Q: A phenylalanine sits on a loop of the target, beside strands bearing both greasy and charged side chains. What protein is this, and what is set against it?

A: It is the [ribosomal protein bS18]-alanine N-acetyltransferase of a Clostridiaceae bacterium, paired with a helical minibinder of 72 residues. Every structure and binding outcome here is computed, not measured.

Q: Here are the starting sequences.

Target: MQIVPMQKKHLKNVMAIEKESFGIDSWSLQFFQSELKSKLSHYICVIDKDNKIAGYAGCRMLFEDAEIVNICVAPPYRKLGIGKMMMRYFIDMWIDRKIQRAYLEVRVGNNVAINLYKKFGFETISTRKGYYKDGEDAYVMLLDINKL

Binder: DEKEDEEKLSKLLKVAFELLMKLKEMESSGSSSSSEISKLAKEIYAVLKEAAKFDNSEAHFMLSRFERRFMN

Computed backbone of the complex, before any changes:
């Protein structure tokens, strides 16, 4: 498994995984293309030895703050530590860039993701009612990097 | 109309990013007065407020982080 920058050549396979994983909440191809042009954003893919995408993620950083904007493990690669690998990559990068705080939103029912984030030190700080298109609430979680 | 809005937003975000890099450079160099920094910060804030009207997540991120850093 290897982490590489997300590039336009990856987007066909990223979109397939995105639609399978998020359904109605899926990002469009146009939105991914726009994110790859952003100066604030950092997008990665995890690829296997056969150059297949095992997962992808993106964050934004400004000043001392970061946010995770998308994180996904492809269904065949779940429970292989790919989510942990991407989170470790971002945390190491945030420490290197002197980020102090990282934020994310997560479905209140996504216990697998919530438990992963808690393992890295994220804590729930608020709830956004009806945040997702189907009306599910989101937790807002915060990682204070100085407390690691 | 959507196309026109997207072009306006793209310009606003580009301007905001360029001004933020200028502000960062001014702060790190120590050669700029607090008056000059304050004037640039007000300009950035105005641009970000306009960008945020487009309900764009990057614009909202930039605005909220800017407010935390400079407007408390």

Each mutation is in the binder and is judged against the working design, the best so far. Take K11E+E58S. Lys11 has no steady contact, while Glu58 hydrogen-bonds to the target's Ser38 and lies against its Leu40 and Arg60, near its Glu35. Which way does the pair push binding?

A: Downward, in the prediction, so it is dropped. The binder has no reliable placement. Serine may be too short to do Glu58's work, but the two mutations cannot be separated.

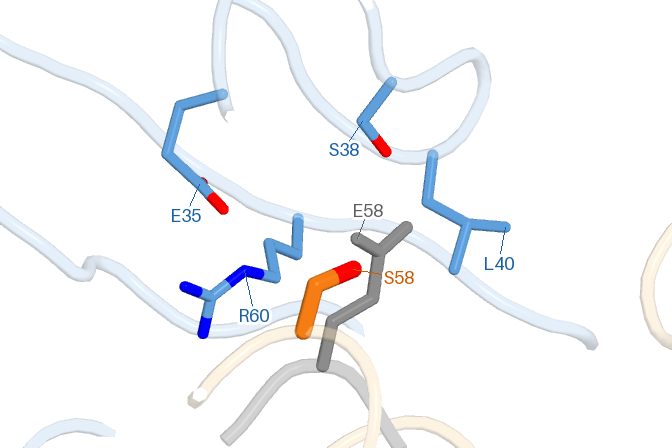
E58S with target Glu35, Ser38, Leu40 and Arg60; in close-ups the old side chain is gray, the new one orange and the target's residues blue. Here and below, any dashes link polar atoms that lie close in one sampled model; the text goes by what most predictions agree on, which may be fewer bonds.

Q: In E6R+R69K, Glu6 has no steady partner, and Arg69 rests on the target's Phe63. Briefly, the effect on binding?

A: A predicted improvement, making this the working design. Lys69 keeps Phe63 and adds a salt bridge to the target's Glu64. Arg6 finds no partner, so the bridge is the likelier cause, though neither mutation appears alone.

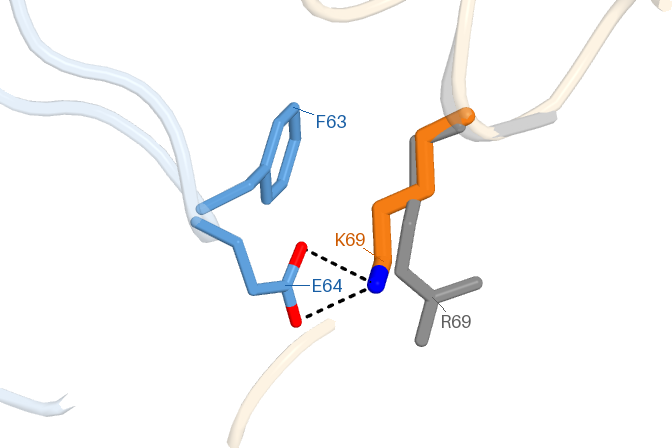
R69K with target Phe63 and Glu64.

Q: Phe17 touches the target's Lys39 and Leu40, and Phe61 covers its Arg60, Met61, Leu62, Ala66 and Glu67. Does F17M+F61M leave affinity intact?

A: No, predicted affinity drops steeply, and no convincing complex forms. Flexible methionines probably cannot replace the broad, rigid rings, though either could be responsible.

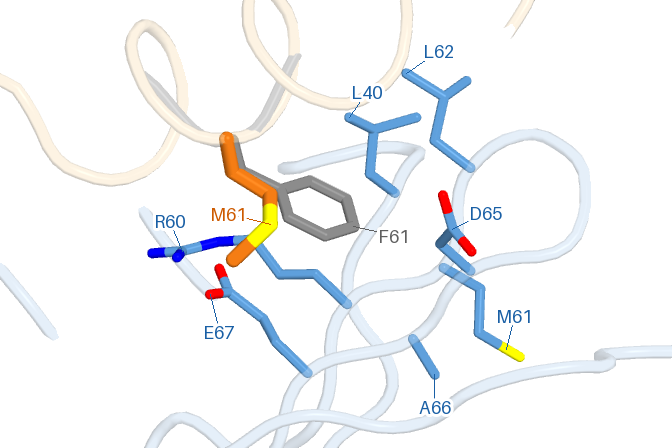
F61M, laid onto the earlier design's pose, with target Arg60, Met61, Leu62, Ala66 and Glu67.

Q: Arg68 leans on the target's Arg101, a like charge. Might R68K be expected to bind more poorly?

A: No, binding should be similar, and Arg68 stays. Lysine, still near Arg101, forms a salt bridge with the target's Asp65 and a hydrogen bond with its Tyr103. Either positive side chain seems to serve.

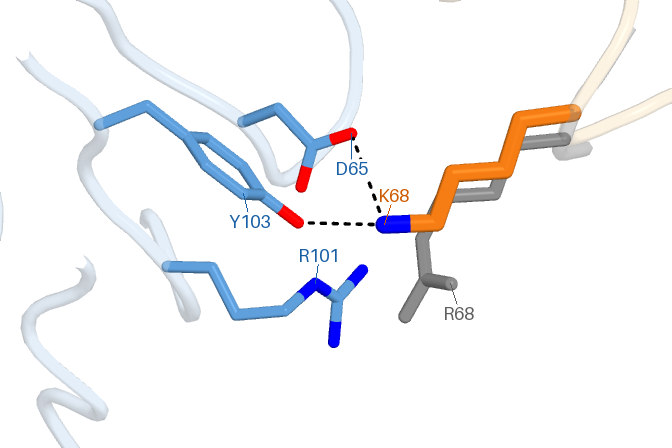
R68K with target Asp65, Arg101 and Tyr103.

Q: R68Q+K69I changes that arginine along with the lysine touching the target's Phe63 and Glu64. Where does binding go?

A: Down, by prediction. Gln68 has no steady contact, and Ile69 keeps Phe63 but loses the salt bridge. Removing two positive charges beside an acidic patch is the likely cost.

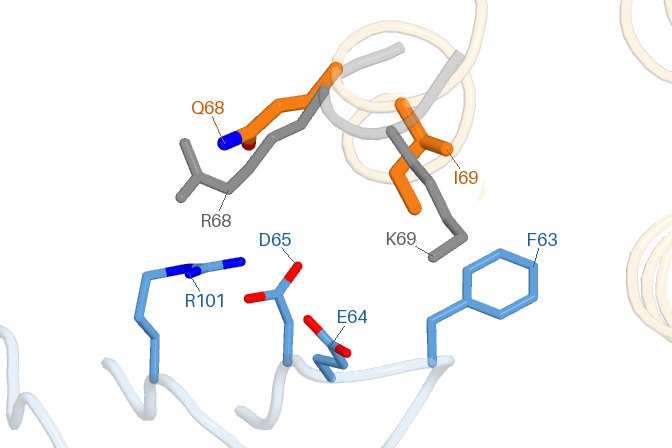
R68Q+K69I with target Phe63, Glu64, Asp65 and Arg101.

Q: Phe70 lies against the target's Phe63. In short, F70H and binding?

A: Severely impaired, the model says, with the binder's position left uncertain. Histidine is smaller and more polar, so probably a poorer partner for that greasy ring.

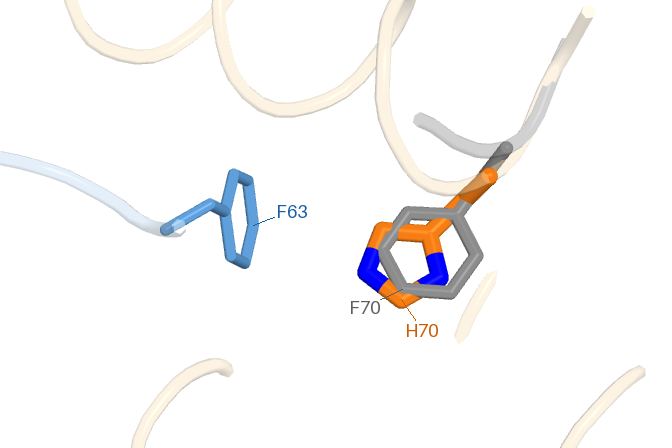
F70H, laid onto the earlier design's pose, with target Phe63.

Q: Arg65 touches the target's Phe63 and forms a salt bridge with its Asp65. Is affinity preserved with R65V?

A: Predicted affinity actually rises greatly, and this becomes the working design. Val65 sits against the target's Leu62 and Asp65. The binder's Met21 and Lys24 now reach Phe63, and Phe61 reaches the target's Leu40, while a few contacts lapse, including Phe70's. A compact nonpolar side chain apparently lets the helices settle better, outweighing the salt bridge.

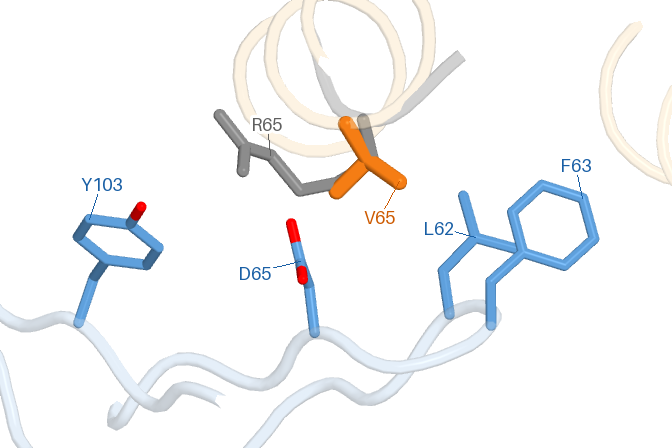
R65V with target Leu62, Phe63, Asp65 and Tyr103.

Q: Phe61 now spans the target's Leu40, Arg60, Met61, Leu62, Ala66 and Glu67. Should F61Q be expected to bind less well?

A: Yes, much poorer binding is expected, and no dependable pose emerges. A polar amide presumably cannot cover this patch as the ring does.

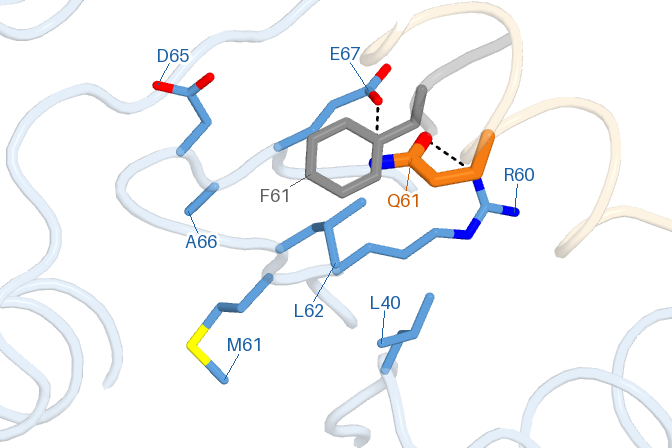
F61Q with target Leu40, Arg60, Met61, Leu62, Ala66 and Glu67.

Q: Val65 meets the target's Leu62 and Asp65. In which direction does V65Y move binding?

A: Far downward, as modelled. Tyrosine keeps both, adds the target's Phe63 and hydrogen-bonds to its Glu64. But the binder's Phe17 loses the target's Lys39, and Glu58 loses its Arg60, suggesting that the bulk displaces the binder. More contacts at one position need not mean a better fit.

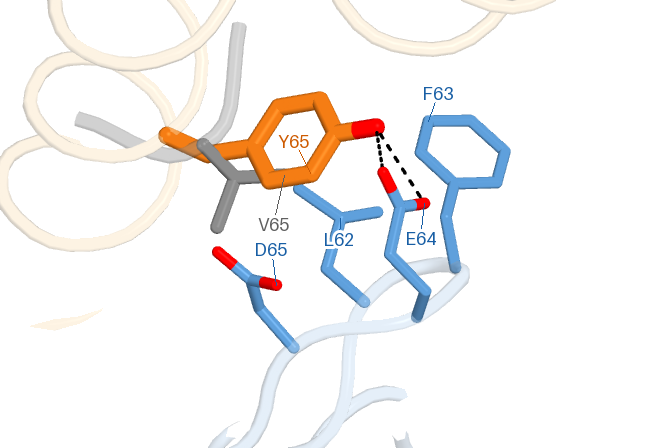
V65Y with target Leu62, Phe63, Glu64 and Asp65.

Q: Arg68 now has a salt bridge to the target's Asp65 and touches its Tyr103, still near Arg101. Briefly, R68I?

A: It impairs predicted binding. Isoleucine only grazes Tyr103 and cannot pair with Asp65, which probably explains the loss.

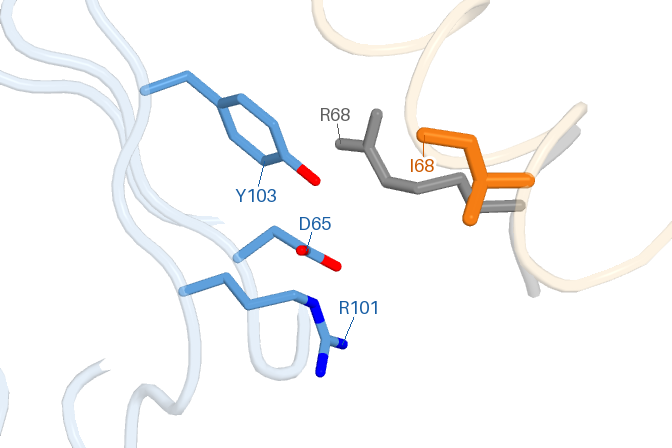
R68I with target Asp65, Arg101 and Tyr103.

Q: Does R68D, replacing the same arginine, leave affinity intact?

A: No, computed affinity falls sharply. Aspartate holds no steady contact. It might have paired with the target's Arg101, but repulsion from its Glu64 and Asp65 seems to matter more.

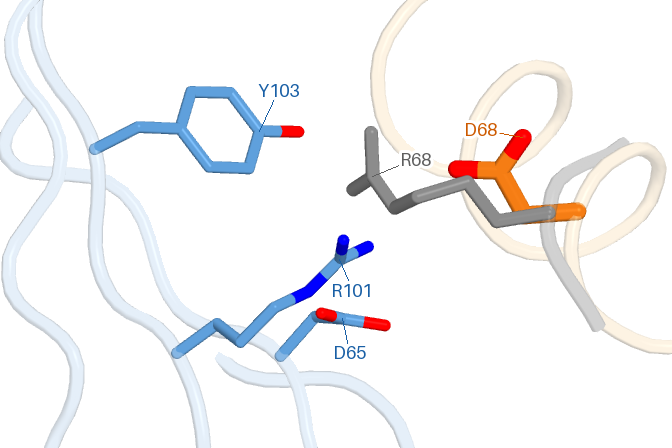
R68D with target Asp65, Arg101 and Tyr103.

Q: E58D+R68I changes that arginine and also Glu58, which touches the target's Ser38 and Arg60. Might it bind more poorly?

A: Yes, far poorer binding is expected. Asp58 keeps the Ser38 hydrogen bond and even gains a salt bridge to Arg60, but Ile68 has no partner and Phe61 loses the target's Leu40. R68I alone costs less, so shortening Glu58 probably adds harm.

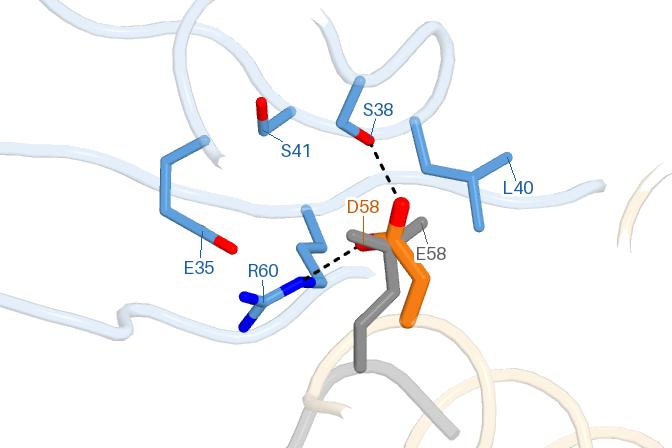
E58D with target Glu35, Ser38, Leu40 and Arg60.

Q: In S35E+V65R, the binder's Ser35 has no steady contact, while Val65 touches the target's Leu62 and Asp65. Which way does binding shift?

A: Steeply downward, in the prediction. The new glutamate finds no partner. Arg65 regains its salt bridge, but the contacts that Met21, Lys24 and Phe61 gained with valine vanish. This mirrors R65V, pointing to arginine as the main cause.

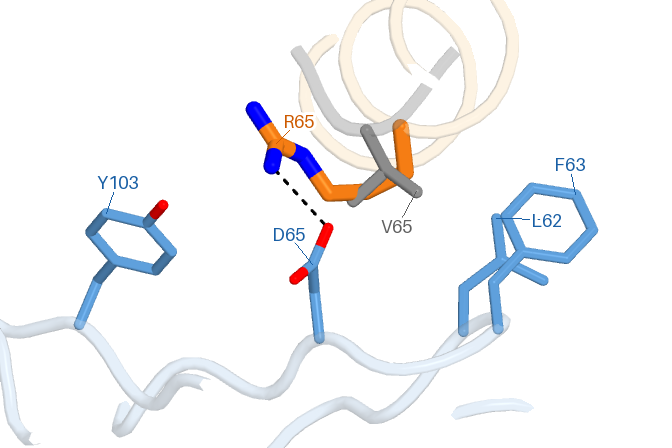
V65R with target Leu62, Phe63, Asp65 and Tyr103.

Q: The binder's Met62 nestles against the target's Leu40 and Leu62. In brief, M62R and binding?

A: A large predicted loss, with no trustworthy placement. Burying a charge against two leucines is likely to be costly.

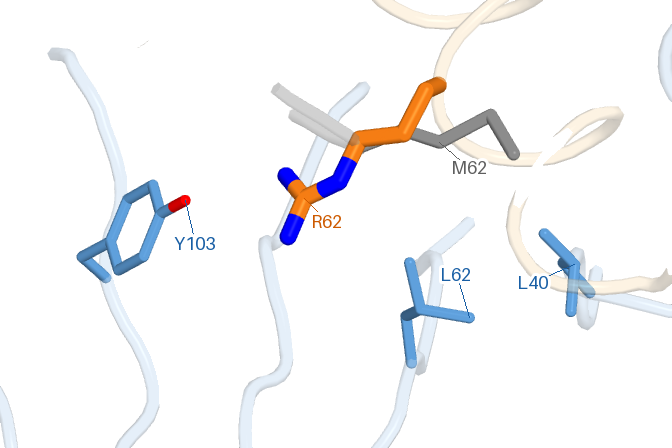
M62R with target Leu40, Leu62 and Tyr103.

Q: Ser57 hydrogen-bonds to the target's Arg60. Is affinity maintained with S57E?

A: No, modelled affinity drops. Glutamate merely brushes the target's Arg60 and Glu67, with no salt bridge. Serine's short reach seems better matched, and Glu67 may repel another acid.

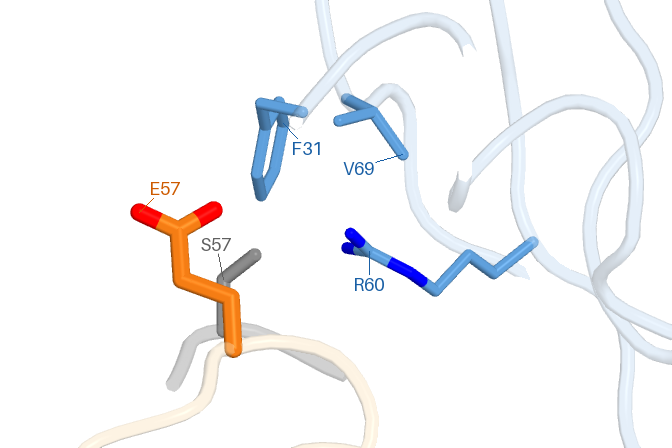
S57E with target Phe31, Arg60 and Val69.

Q: Met21 touches the target's Phe63. Would M21E be expected to bind more poorly?

A: No, it should bind better, and it becomes the working design. Glu21 has no steady contact, and Lys24 also leaves Phe63. Meanwhile the binder's Leu20 and Phe66 gain the target's Leu62, and Phe61 trades its Leu40 for its Asp65. The benefit may be an indirect reseating, but the contacts do not settle it.

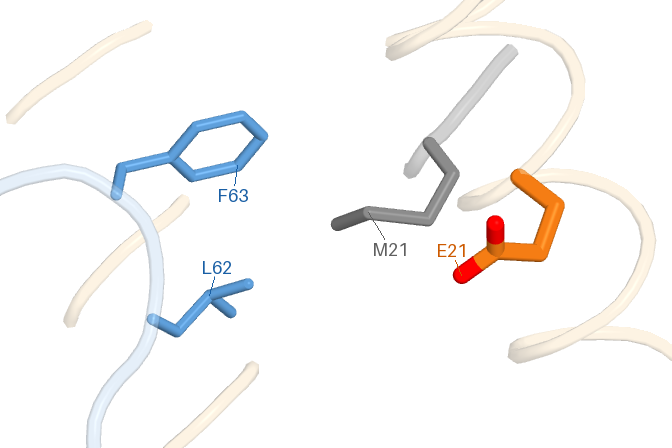
M21E with target Leu62 and Phe63.

Q: Phe61 covers the target's Arg60, Met61, Leu62, Asp65, Ala66 and Glu67. Where does F61W push binding?

A: Downward, by prediction, though less than glutamine does. Tryptophan touches the same residues, but the binder's Arg68 shifts to the target's Tyr103, giving up Glu64 and its hold on Arg101. The larger ring may disturb an already snug fit.

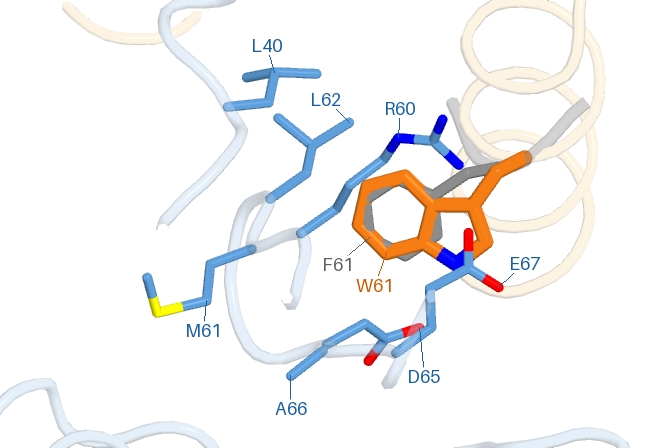
F61W with target Arg60, Met61, Leu62, Asp65, Ala66 and Glu67.

Q: Phe17 rests on the target's Leu40, and Glu58 touches its Ser38, Leu40 and Arg60. Briefly, F17E+E58L?

A: It greatly impairs predicted binding. Glu17 hydrogen-bonds to the target's Ser38 and Lys39 backbone but leaves Leu40. Leu58 keeps Leu40 and Arg60 but loses Ser38, and the binder's Phe66 slips off the target's Leu62 and Phe63. Swapping greasy and polar roles seems to unseat the binder, though neither mutation is isolated.

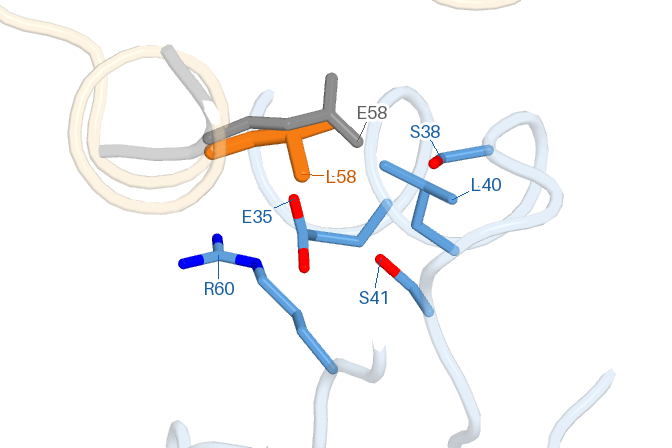
E58L with target Glu35, Ser38, Leu40 and Arg60.

Q: Lys14 has no steady contact. Does K14D leave affinity intact?

A: Yes, predicted affinity is about the same, and Lys14 stays. Asp14 also finds no partner, and Arg68 trades its bridge to the target's Glu64 for a hydrogen bond to Tyr103. Position 14 appears to lie outside the interface.

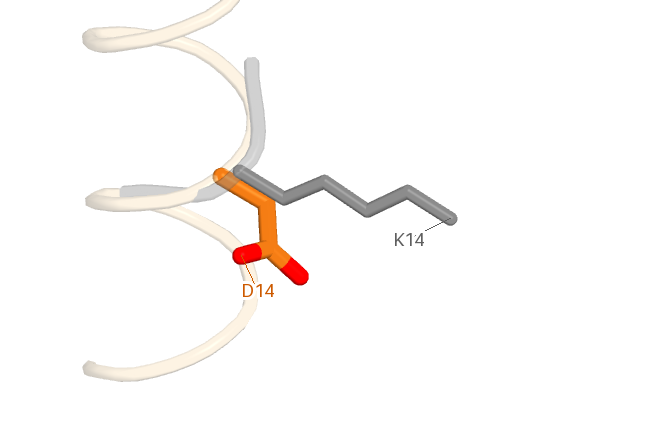
K14D, with no target residue close enough to be drawn.

Q: Which design is best overall?

A: The one carrying E6R+M21E+R65V+R69K. It is predicted to bind far better than the start, with a confidently modelled interface.

Its sequence: DEKEDREKLSKLLKVAFELLEKLKEMESSGSSSSSEISKLAKEIYAVLKEAAKFDNSEAHFMLSVFERKFMN

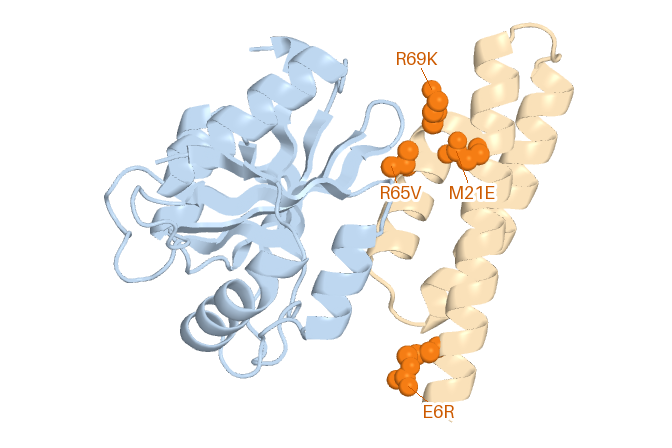
The whole final complex, target pale blue and binder pale orange, with side chains that differ from the start as orange spheres.

Q: What does this target want from a binder?

A: The predictions favor nonpolar cover for the target's Leu40, Leu62 and Phe63, mostly from the binder's third helix. That means phenylalanine at 61 and 70, methionine at 62 and compact valine at 65, supported by Phe17, Leu20 and Phe66.

Around that core, they favor arginine or lysine at 68 and lysine at 69, facing the target's Glu64 and Asp65. They also favor Ser57 against the target's Arg60 and, from paired mutations only, Glu58 against its Ser38. Glutamate beats methionine at 21 without a steady contact.

They disfavor polar or charged replacements at 61, 62 and 70, tryptophan at 61, long or bulky side chains at 65, an acid at 57, and any loss of positive charge at 68.